The target is Protein yippee-like, from Mesangiospermae.

Target sequence: MAELVGPRVYSCCNCRNHVCLHDDIISKAFQGRNGRAFLFSHAMNIVVGPKEDRQLITGLHTVADIYCRDCREVLGWKYERAYEETQKYKEGKFIFEKSKIVKENW

Starting nanobody, numbered sequentially along its chain: EVQLLESGGGEVQPGGSLRLSCAASGFTFSSAVMSWYRQAPGKQREWVSTITPEGRTRYAESVKGRFTISRDNAKNTLYLQMSSLRAEDTAVYYCAAWEVTGSYYVVKDYWGQGTLVTVKP

In silico complex, binder last:
Amino acid sequence: MAELVGPRVYSCCNCRNHVCLHDDIISKAFQGRNGRAFLFSHAMNIVVGPKEDRQLITGLHTVADIYCRDCREVLGWKYERAYEETQKYKEGKFIFEKSKIVKENW
Amino acid sequence: EVQLLESGGGEVQPGGSLRLSCAASGFTFSSAVMSWYRQAPGKQREWVSTITPEGRTRYAESVKGRFTISRDNAKNTLYLQMSSLRAEDTAVYYCAAWEVTGSYYVVKDYWGQGTLVTVKP
């Protein structure tokens, strides 16, 4: 039997540090400032920057940029708080911009 | 007061070696993510290498195999051993630290003043 099956990993575009898993995608229907973005339930090997409030089309949110822990590349943001009840599913979740991550061996 | 004091820069011939040091104080060195960056004249600062508190190392592709990052937590000192130096390695080299708390949150981002490395043409 094949032993090639493992988690599908995305890596930082700059240093190839592993930052998120394909199987943790909640939604592909997000947009970053420079293209498509995916919402993930988990992130690894990142750090979270200062909080800031943003007025989005879906309402007021508190977000923080996320950075690759190793090379400090900005990879997306974390939703810290959503003020509209219909948007609270985002809280604690991570946006990775598609242009900032690459598939690692898949 | 946090201090990051780089030393060890200087002039070298192509193919030569230098060892950079960064003496750190004023924060918990052993739990910080430590990095080297460099900035050539007229260029943006670029990442060179990182060593985590757990000892995991990463390198920019341009320096992999030539540079070695290390740390001595007992002496609160970060090192960069540079070998096979090339003209394009000429830059001011900066020591940087991320002090992190909890799972992810950056407490402070600290930078040194830099040390100049010049590789003669």
């Amino acid at each position: 039997m094949a032993e090639l099956v493992g988690p599908r990993v995305y890596s930082c575009c700059n240093c190839r540090n592993h930052v998120c898993l394909h199987d943790d995608i909640i939604s592909k229907a997000f947009q970053g400032r420079n293209g498509r973005a995916f919402l993930f339930s988990h992130a690894m090997n990142i750090v979270v920057g200062p909080k800031e409030d943003r007025q989005l089309i879906t309402g007021l949110h508190t977000v923080a940029d996320i950075y690759c822990r190793d090379c400090r590349e900005v990879l997306g943001w974390k939703y810290e708080r959503a003020y509209e009840e219909t948007q609270k599913y985002k809280e604690g979740k991570f946006i990775f911009e598609k242009s900032k991550i690459v598939k690692e061996n898949w | 007061e946090v201090q990051l004091l780089e030393s060890g820069g200087g002039e070298v011939q192509p193919g030569g070696s230098l060892r950079l040091s960064c003496a750190a104080s004023g924060f918990t060195f052993s739990s910080a993510v430590m990095s080297w960056y460099r900035q050539a004249p007229g260029k943006q600062r670029e990442w060179v290498s990182t060593i985590t508190p757990e000892g995991r190392t990463r390198y920019a592709e341009s320096v992999k195999g030539r540079f070695t990052i290390s740390r001595d937590n007992a002496k609160n000192t970060l090192y960069l051993q540079m070998s096979s130096l090339r003209a394009e390695d000429t830059a001011v080299y900066y020591c940087a630290a991320w002090e992190v708390t909890g799972s992810y949150y950056v407490v402070k981002d600290y930078w040194g003043q830099g040390t100049l490395v010049t590789v003669k043409p």

All structures and binding outcomes here are computational predictions, not measurements.

Would changing the binder's Val33 to Ile disrupt binding to the target?

No, it is predicted to enhance binding, and the mutant becomes the incumbent, the design to beat. In CDR1, either side chain rests against target Arg69, but the larger Ile may fit more snugly. Nearby contacts also appear, including binder Thr52 against that arginine and binder Trp47 against target Asp70.

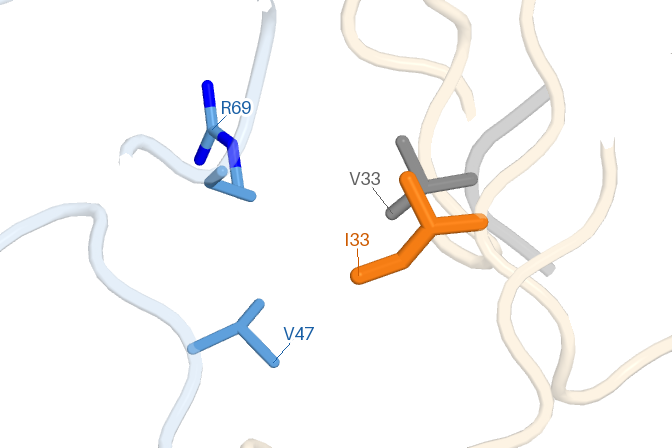
Val33 to Ile beside target Val47 and Arg69, with the old side chain gray, the new one orange and target residues blue. The close-ups each come from a single predicted structure, whose polar contacts are dashed; the description keeps to bonds found in a majority of the models.

Would Ser35 to Ile, Val100 to Asn, Tyr104 to His and Tyr105 to Asp together be a gain or a loss for binding?

A large predicted loss, with no reliable bound structure. In the incumbent, these CDR3 tyrosines lie against target Val48, and Tyr105 hydrogen-bonds to target Lys78 and Glu80. Binder Ser35 and Val100 make little contact, so suspicion falls on the tyrosine substitutions, though neither is isolated here.

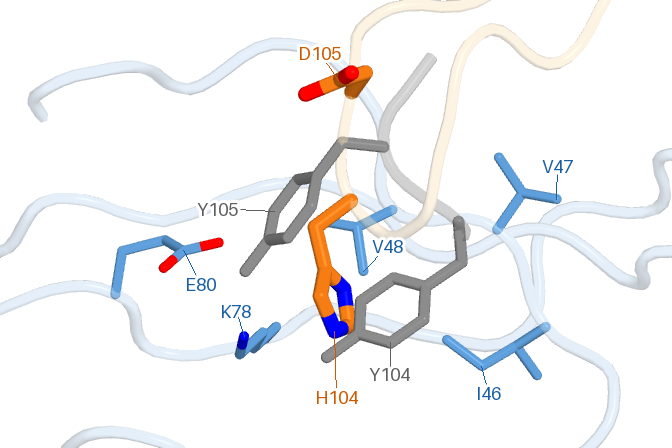
Tyr104 to His and Tyr105 to Asp near target Val48, Lys78 and Glu80.

Is the Trp98 to Val mutant likely to gain or lose affinity?

It is predicted to lose a great deal, and cannot be placed confidently on the target. The CDR3 tryptophan spans target Val47, Tyr67, Arg69 and Arg72. With the rest of the binder unchanged, a small valine probably leaves that surface poorly covered.

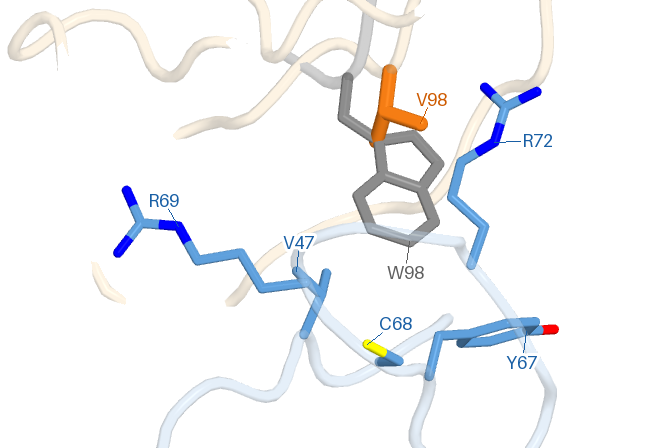
Trp98 to Val among target Val47, Tyr67, Arg69 and Arg72.

Would Asp109 to Tyr disrupt binding?

Yes, predicted binding is severely disrupted, and no convincing complex emerges. Asp109, in CDR3, forms a salt bridge with target Arg72, which a bulky, neutral ring cannot reproduce.

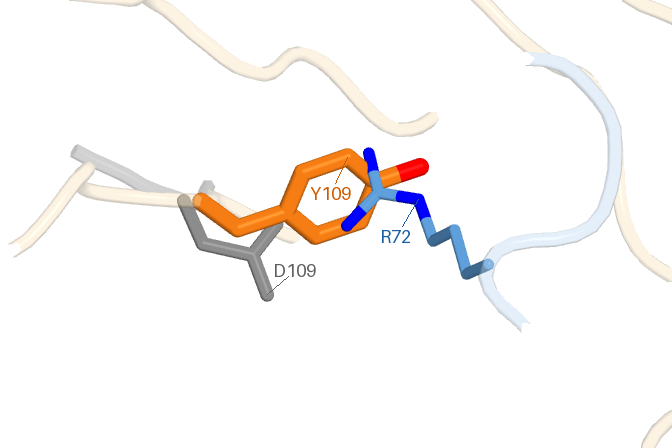
Asp109 to Tyr near target Arg72, overlaid on the incumbent's pose.

Would Trp98 to Phe be a gain or a loss?

A large computed loss, again without a dependable pose. Phenylalanine is aromatic but smaller than tryptophan, and in this setting it apparently cannot replace the indole's reach across target Val47, Tyr67, Arg69 and Arg72.

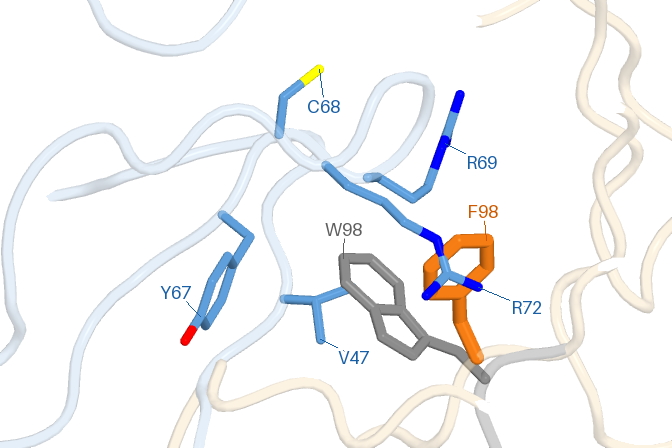
Trp98 to Phe on the incumbent's pose, with target Val47, Tyr67, Arg69 and Arg72.

Is Thr52 to His likely to raise or lower affinity?

It is predicted to raise it, and His52 joins Ile33 in the incumbent. This CDR2 position keeps its contact with target Arg69 and adds a hydrogen bond to target Asp70. The imidazole ring plausibly offers both a packing surface and a polar group with longer reach.

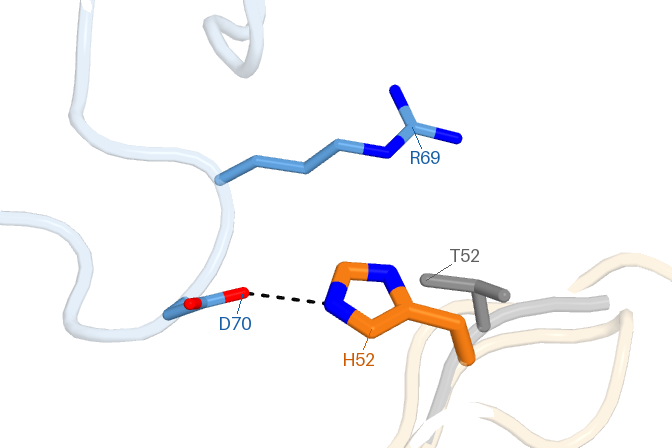
Thr52 to His beside target Arg69 and Asp70.

Would Arg58 to Trp disrupt binding?

Yes, modelled binding falls sharply, and the binder's placement becomes uncertain. Arg58, in CDR2, forms a salt bridge with target Asp70 and a hydrogen bond to the backbone of target Cys15. A large, rigid indole probably fits this polar site badly.

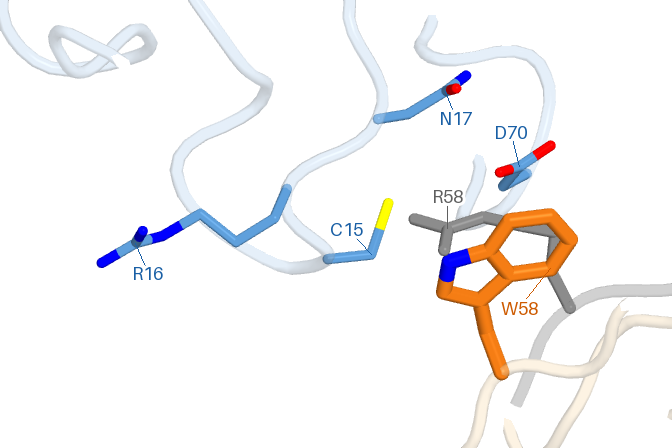
Arg58 to Trp near target Cys15, Asn17 and Asp70.

Would Tyr105 to Asp alone be a gain or a loss?

A predicted loss. Aspartate only grazes target Val48, where the ring was seated, and the hydrogen bond to target Lys78 disappears. Binder Val106 also loses its backbone hydrogen bond with target Val48, suggesting that the tyrosine helps hold CDR3 against this strand.

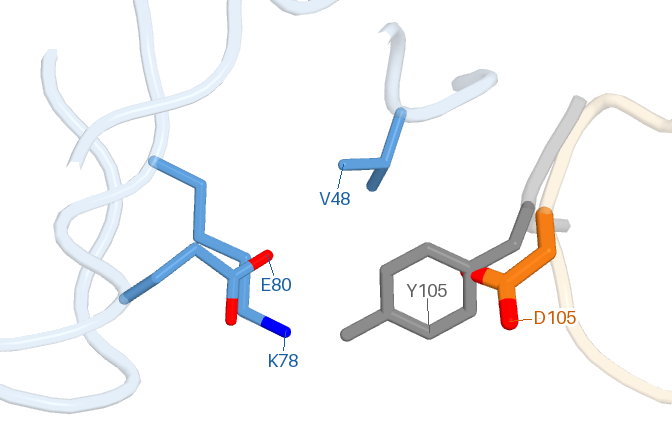
Tyr105 to Asp beside target Val48, Lys78 and Glu80.

Is the Tyr104 to Lys mutant likely to gain or lose affinity?

Likely neither: predicted affinity holds, and the incumbent keeps Tyr104. Lysine gives up the ring's packing against target Ile46 and Val48 but preserves the backbone hydrogen bond with Val48. The main chain seems to matter more here than the side chain.

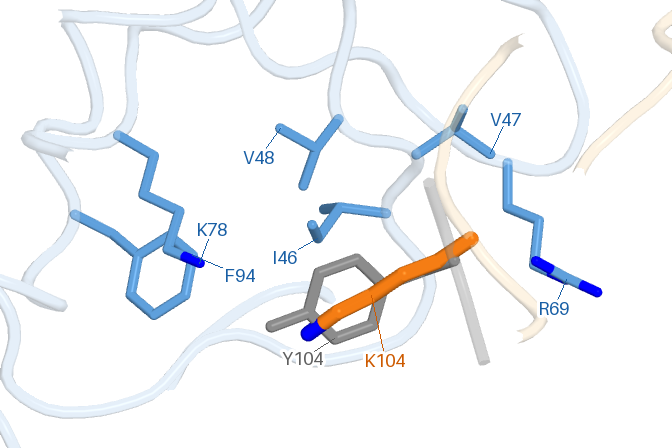
Tyr104 to Lys near target Ile46, Val48 and Phe94.

Would Asp109 to Ala disrupt binding?

Yes, the predicted disruption is severe, with no trustworthy pose. Since a small neutral residue fares as badly as a large one, the missing salt bridge to target Arg72 is a likelier cause than crowding.

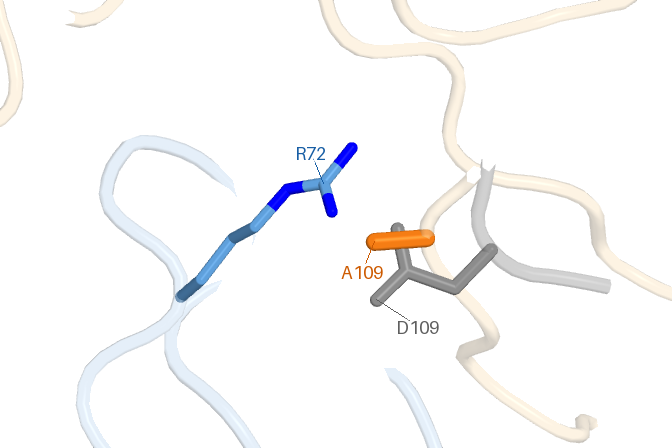
Asp109 to Ala near target Arg72, superimposed on the incumbent's pose.

Would Thr50 to Val, Trp98 to Val, Thr101 to Glu and Lys108 to Gly together be a gain or a loss?

A large predicted gain, and all four pass into the incumbent. In CDR2, Val50 still touches target Asp70 but loses threonine's hydrogen bond to its backbone. In CDR3, Val98 retains only the contact with target Arg72, while positions 101 and 108 have no stable contact before or after. Binder Tyr104 and Tyr105 gain packing against target Phe94 and Glu80, respectively.

These contacts do not fully explain the gain, especially as Val98 alone is so damaging. The other substitutions may let CDR3 settle differently, but none can be credited individually.

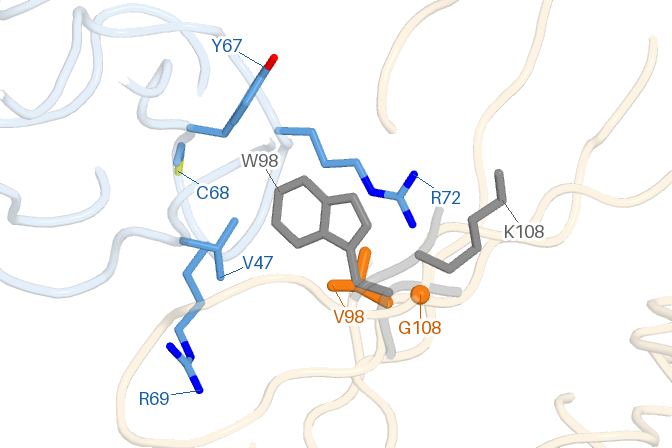
Trp98 to Val and Lys108 to Gly, with target Val47, Tyr67, Arg69 and Arg72.

Is Val106 to Leu likely to raise or lower affinity?

It is predicted to lower it greatly. Leucine keeps this CDR3 position's contact with target Val47 and backbone bond with target Val48, but no longer packs against Val48. Binder Tyr37, Tyr104 and Tyr105 lose packing against target Arg72, Phe94 and Glu80, respectively. Although binder Val100 now touches target Val47, the longer side chain appears to unsettle the wider fit.

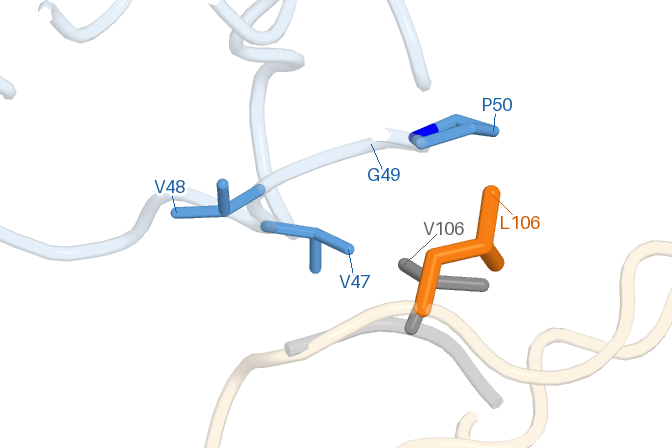
Val106 to Leu alongside target Val47, Val48, Gly49 and Pro50.

Would returning Ile33 to Val disrupt binding?

Yes, predicted binding weakens. Valine now scarcely reaches target Arg69, supporting the idea that isoleucine's extra carbon improves the fit.

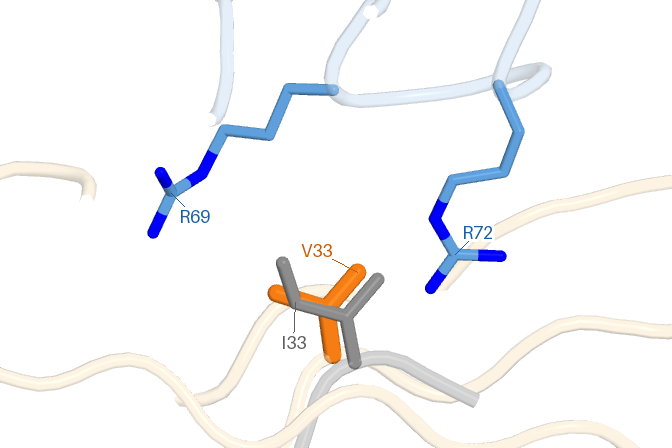
Ile33 to Val near target Arg69 and Arg72.

Would Arg58 to His, Ala97 to Tyr, Tyr105 to Ser and Asp109 to Gln together be a gain or a loss?

A large computed loss, with no credible bound arrangement. The mutant alters residues that meet target Asp70 (Arg58), Arg72 (Ala97 and Asp109), and Val48, Lys78 and Glu80 (Tyr105). Earlier single mutants make binder positions 105 and 109 plausible culprits, but the effects cannot be separated.

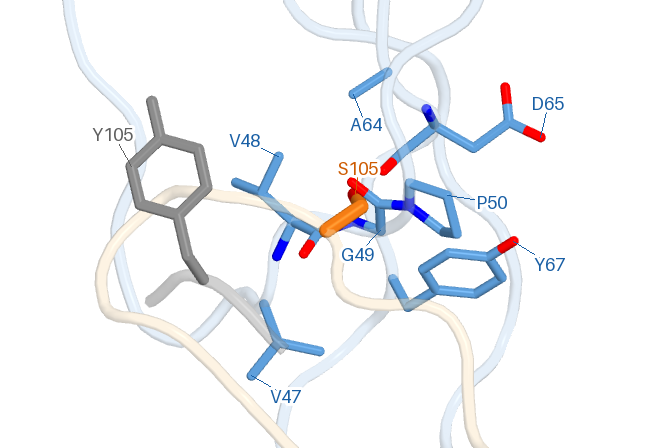
Tyr105 to Ser on the incumbent's pose, with target Val47, Val48, Pro50 and Tyr67.

Is a mutant combining Ile33 to Val, His52 to Thr, Glu54 to Asp and Tyr104 to Gly likely to gain or lose affinity?

It is expected to lose heavily, and its pose is unresolved. It undoes the favorable substitutions beside target Arg69 and Asp70, and removes a ring now touching target Ile46, Val48, Lys78 and Phe94. Glycine may also loosen CDR3's backbone pairing. Binder Glu54, in CDR2, has no lasting contact to lose, though each substitution's share remains unknown.

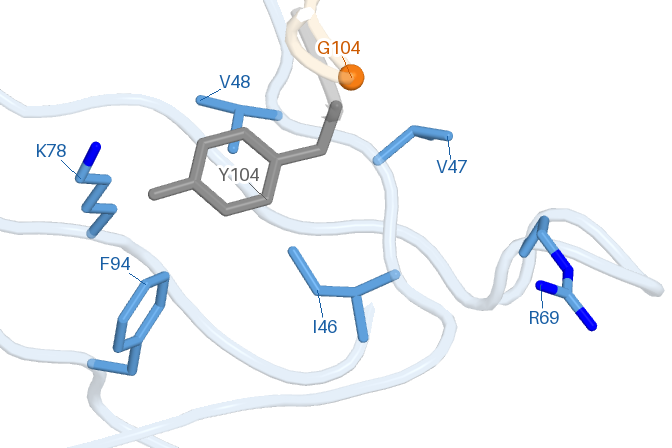
Tyr104 to Gly near target Ile46, Val48, Lys78 and Phe94.

Would Arg58 to His alone disrupt binding?

No, predicted binding looks undisturbed, and the incumbent retains Arg58. Histidine preserves the hydrogen bond to target Cys15's backbone and the contact with target Asn17, and replaces the salt bridge to target Asp70 with a hydrogen bond and packing. A full positive charge therefore seems dispensable.

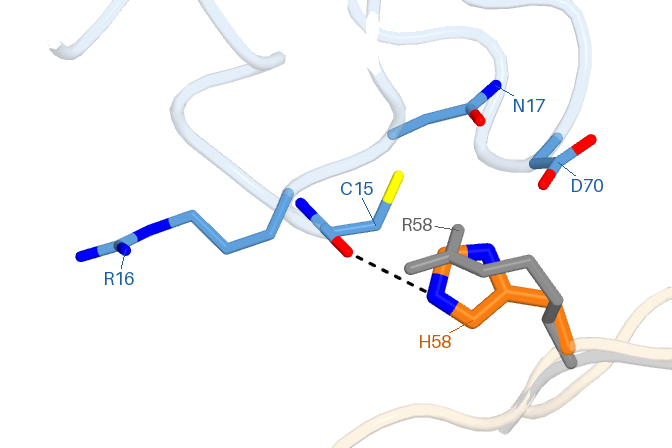
Arg58 to His beside target Cys15, Asn17 and Asp70.

Would Arg56 to His, Arg58 to Asn, Ala96 to Asp and Tyr105 to Val together be a gain or a loss?

A large predicted loss. The CDR2 arginines' salt bridges to target Asp70 vanish, although Asn58 hydrogen-bonds to it. Binder Val105 merely brushes target Val48 and lacks tyrosine's bonds to target Lys78 and Glu80. Binder Asp96, in CDR3, pairs with target Arg72, but binder Tyr37, Ala97 and Val98 lose contacts with that arginine. Even with binder Glu54 bridging to target Arg69, the new charge pairs apparently cannot offset the combined losses.

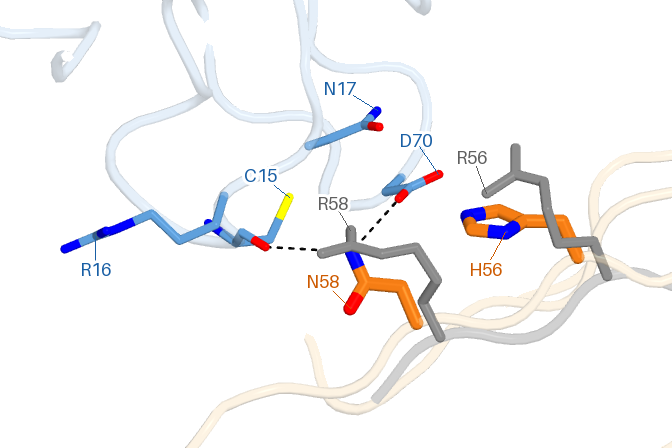
Arg56 to His and Arg58 to Asn near target Cys15, Asn17 and Asp70.

Is the Val50 to Lys mutant likely to gain or lose affinity?

It is predicted to lose much of its affinity, with no well-defined complex. Binder Val50 sits against target Asp70, so a positive charge might look attractive. Lysine is probably too long, or too costly to bury, in a space that accommodates compact threonine or valine.

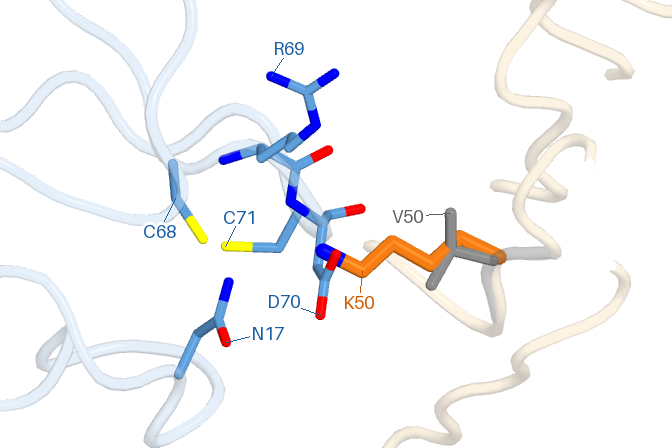
Val50 to Lys on the incumbent's pose, near target Arg69, Asp70 and Cys71.

Which design comes out best overall?

It carries Val33 to Ile, Thr50 to Val, Thr52 to His, Trp98 to Val, Thr101 to Glu and Lys108 to Gly. Its predicted binding is far better than the starting nanobody's, and its interface is modelled with confidence.

Final sequence: EVQLLESGGGEVQPGGSLRLSCAASGFTFSSAIMSWYRQAPGKQREWVSVIHPEGRTRYAESVKGRFTISRDNAKNTLYLQMSSLRAEDTAVYYCAAVEVEGSYYVVGDYWGQGTLVTVKP

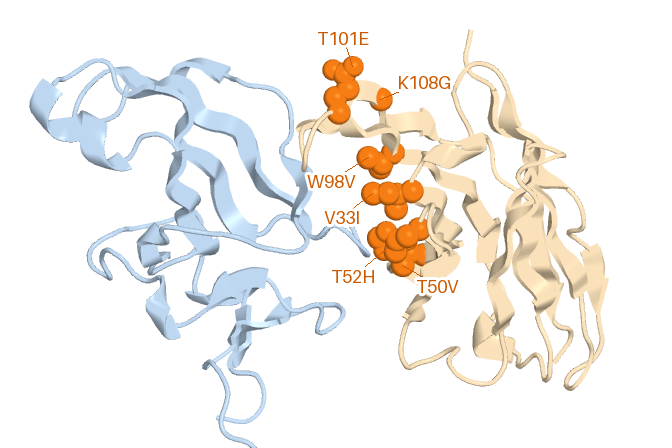
The final complex, with the target pale blue, the binder pale orange and side chains that differ from the start as orange spheres.

What does this target want from a binder?

At the target loop from Arg69 to Arg72, the predictions favor close packing combined with polar partners. On the binder, that means Ile33 and His52 against target Arg69, a compact residue at 50, and hydrogen-bond donors at 52, 56 and 58 around target Asp70, with Arg or His serving at 58. Framework Tyr37 and Trp47 grip the same loop, and acidic Asp109 pairs with target Arg72.

Along the target strand from Ile46 to Val48, they favor backbone pairing through binder positions 104 and 106. Position 104 can accept Lys as well as Tyr, 106 prefers Val to Leu, and 105 is best as Tyr, which also reaches target Lys78 and Glu80.

The predictions argue against neutral residues at binder position 109, Trp at 58, Lys at 50 and short side chains at 105. They favor shrinking Trp98 only alongside the substitutions at 50, 101 and 108, so a substitution's value can depend on the rest of the binder.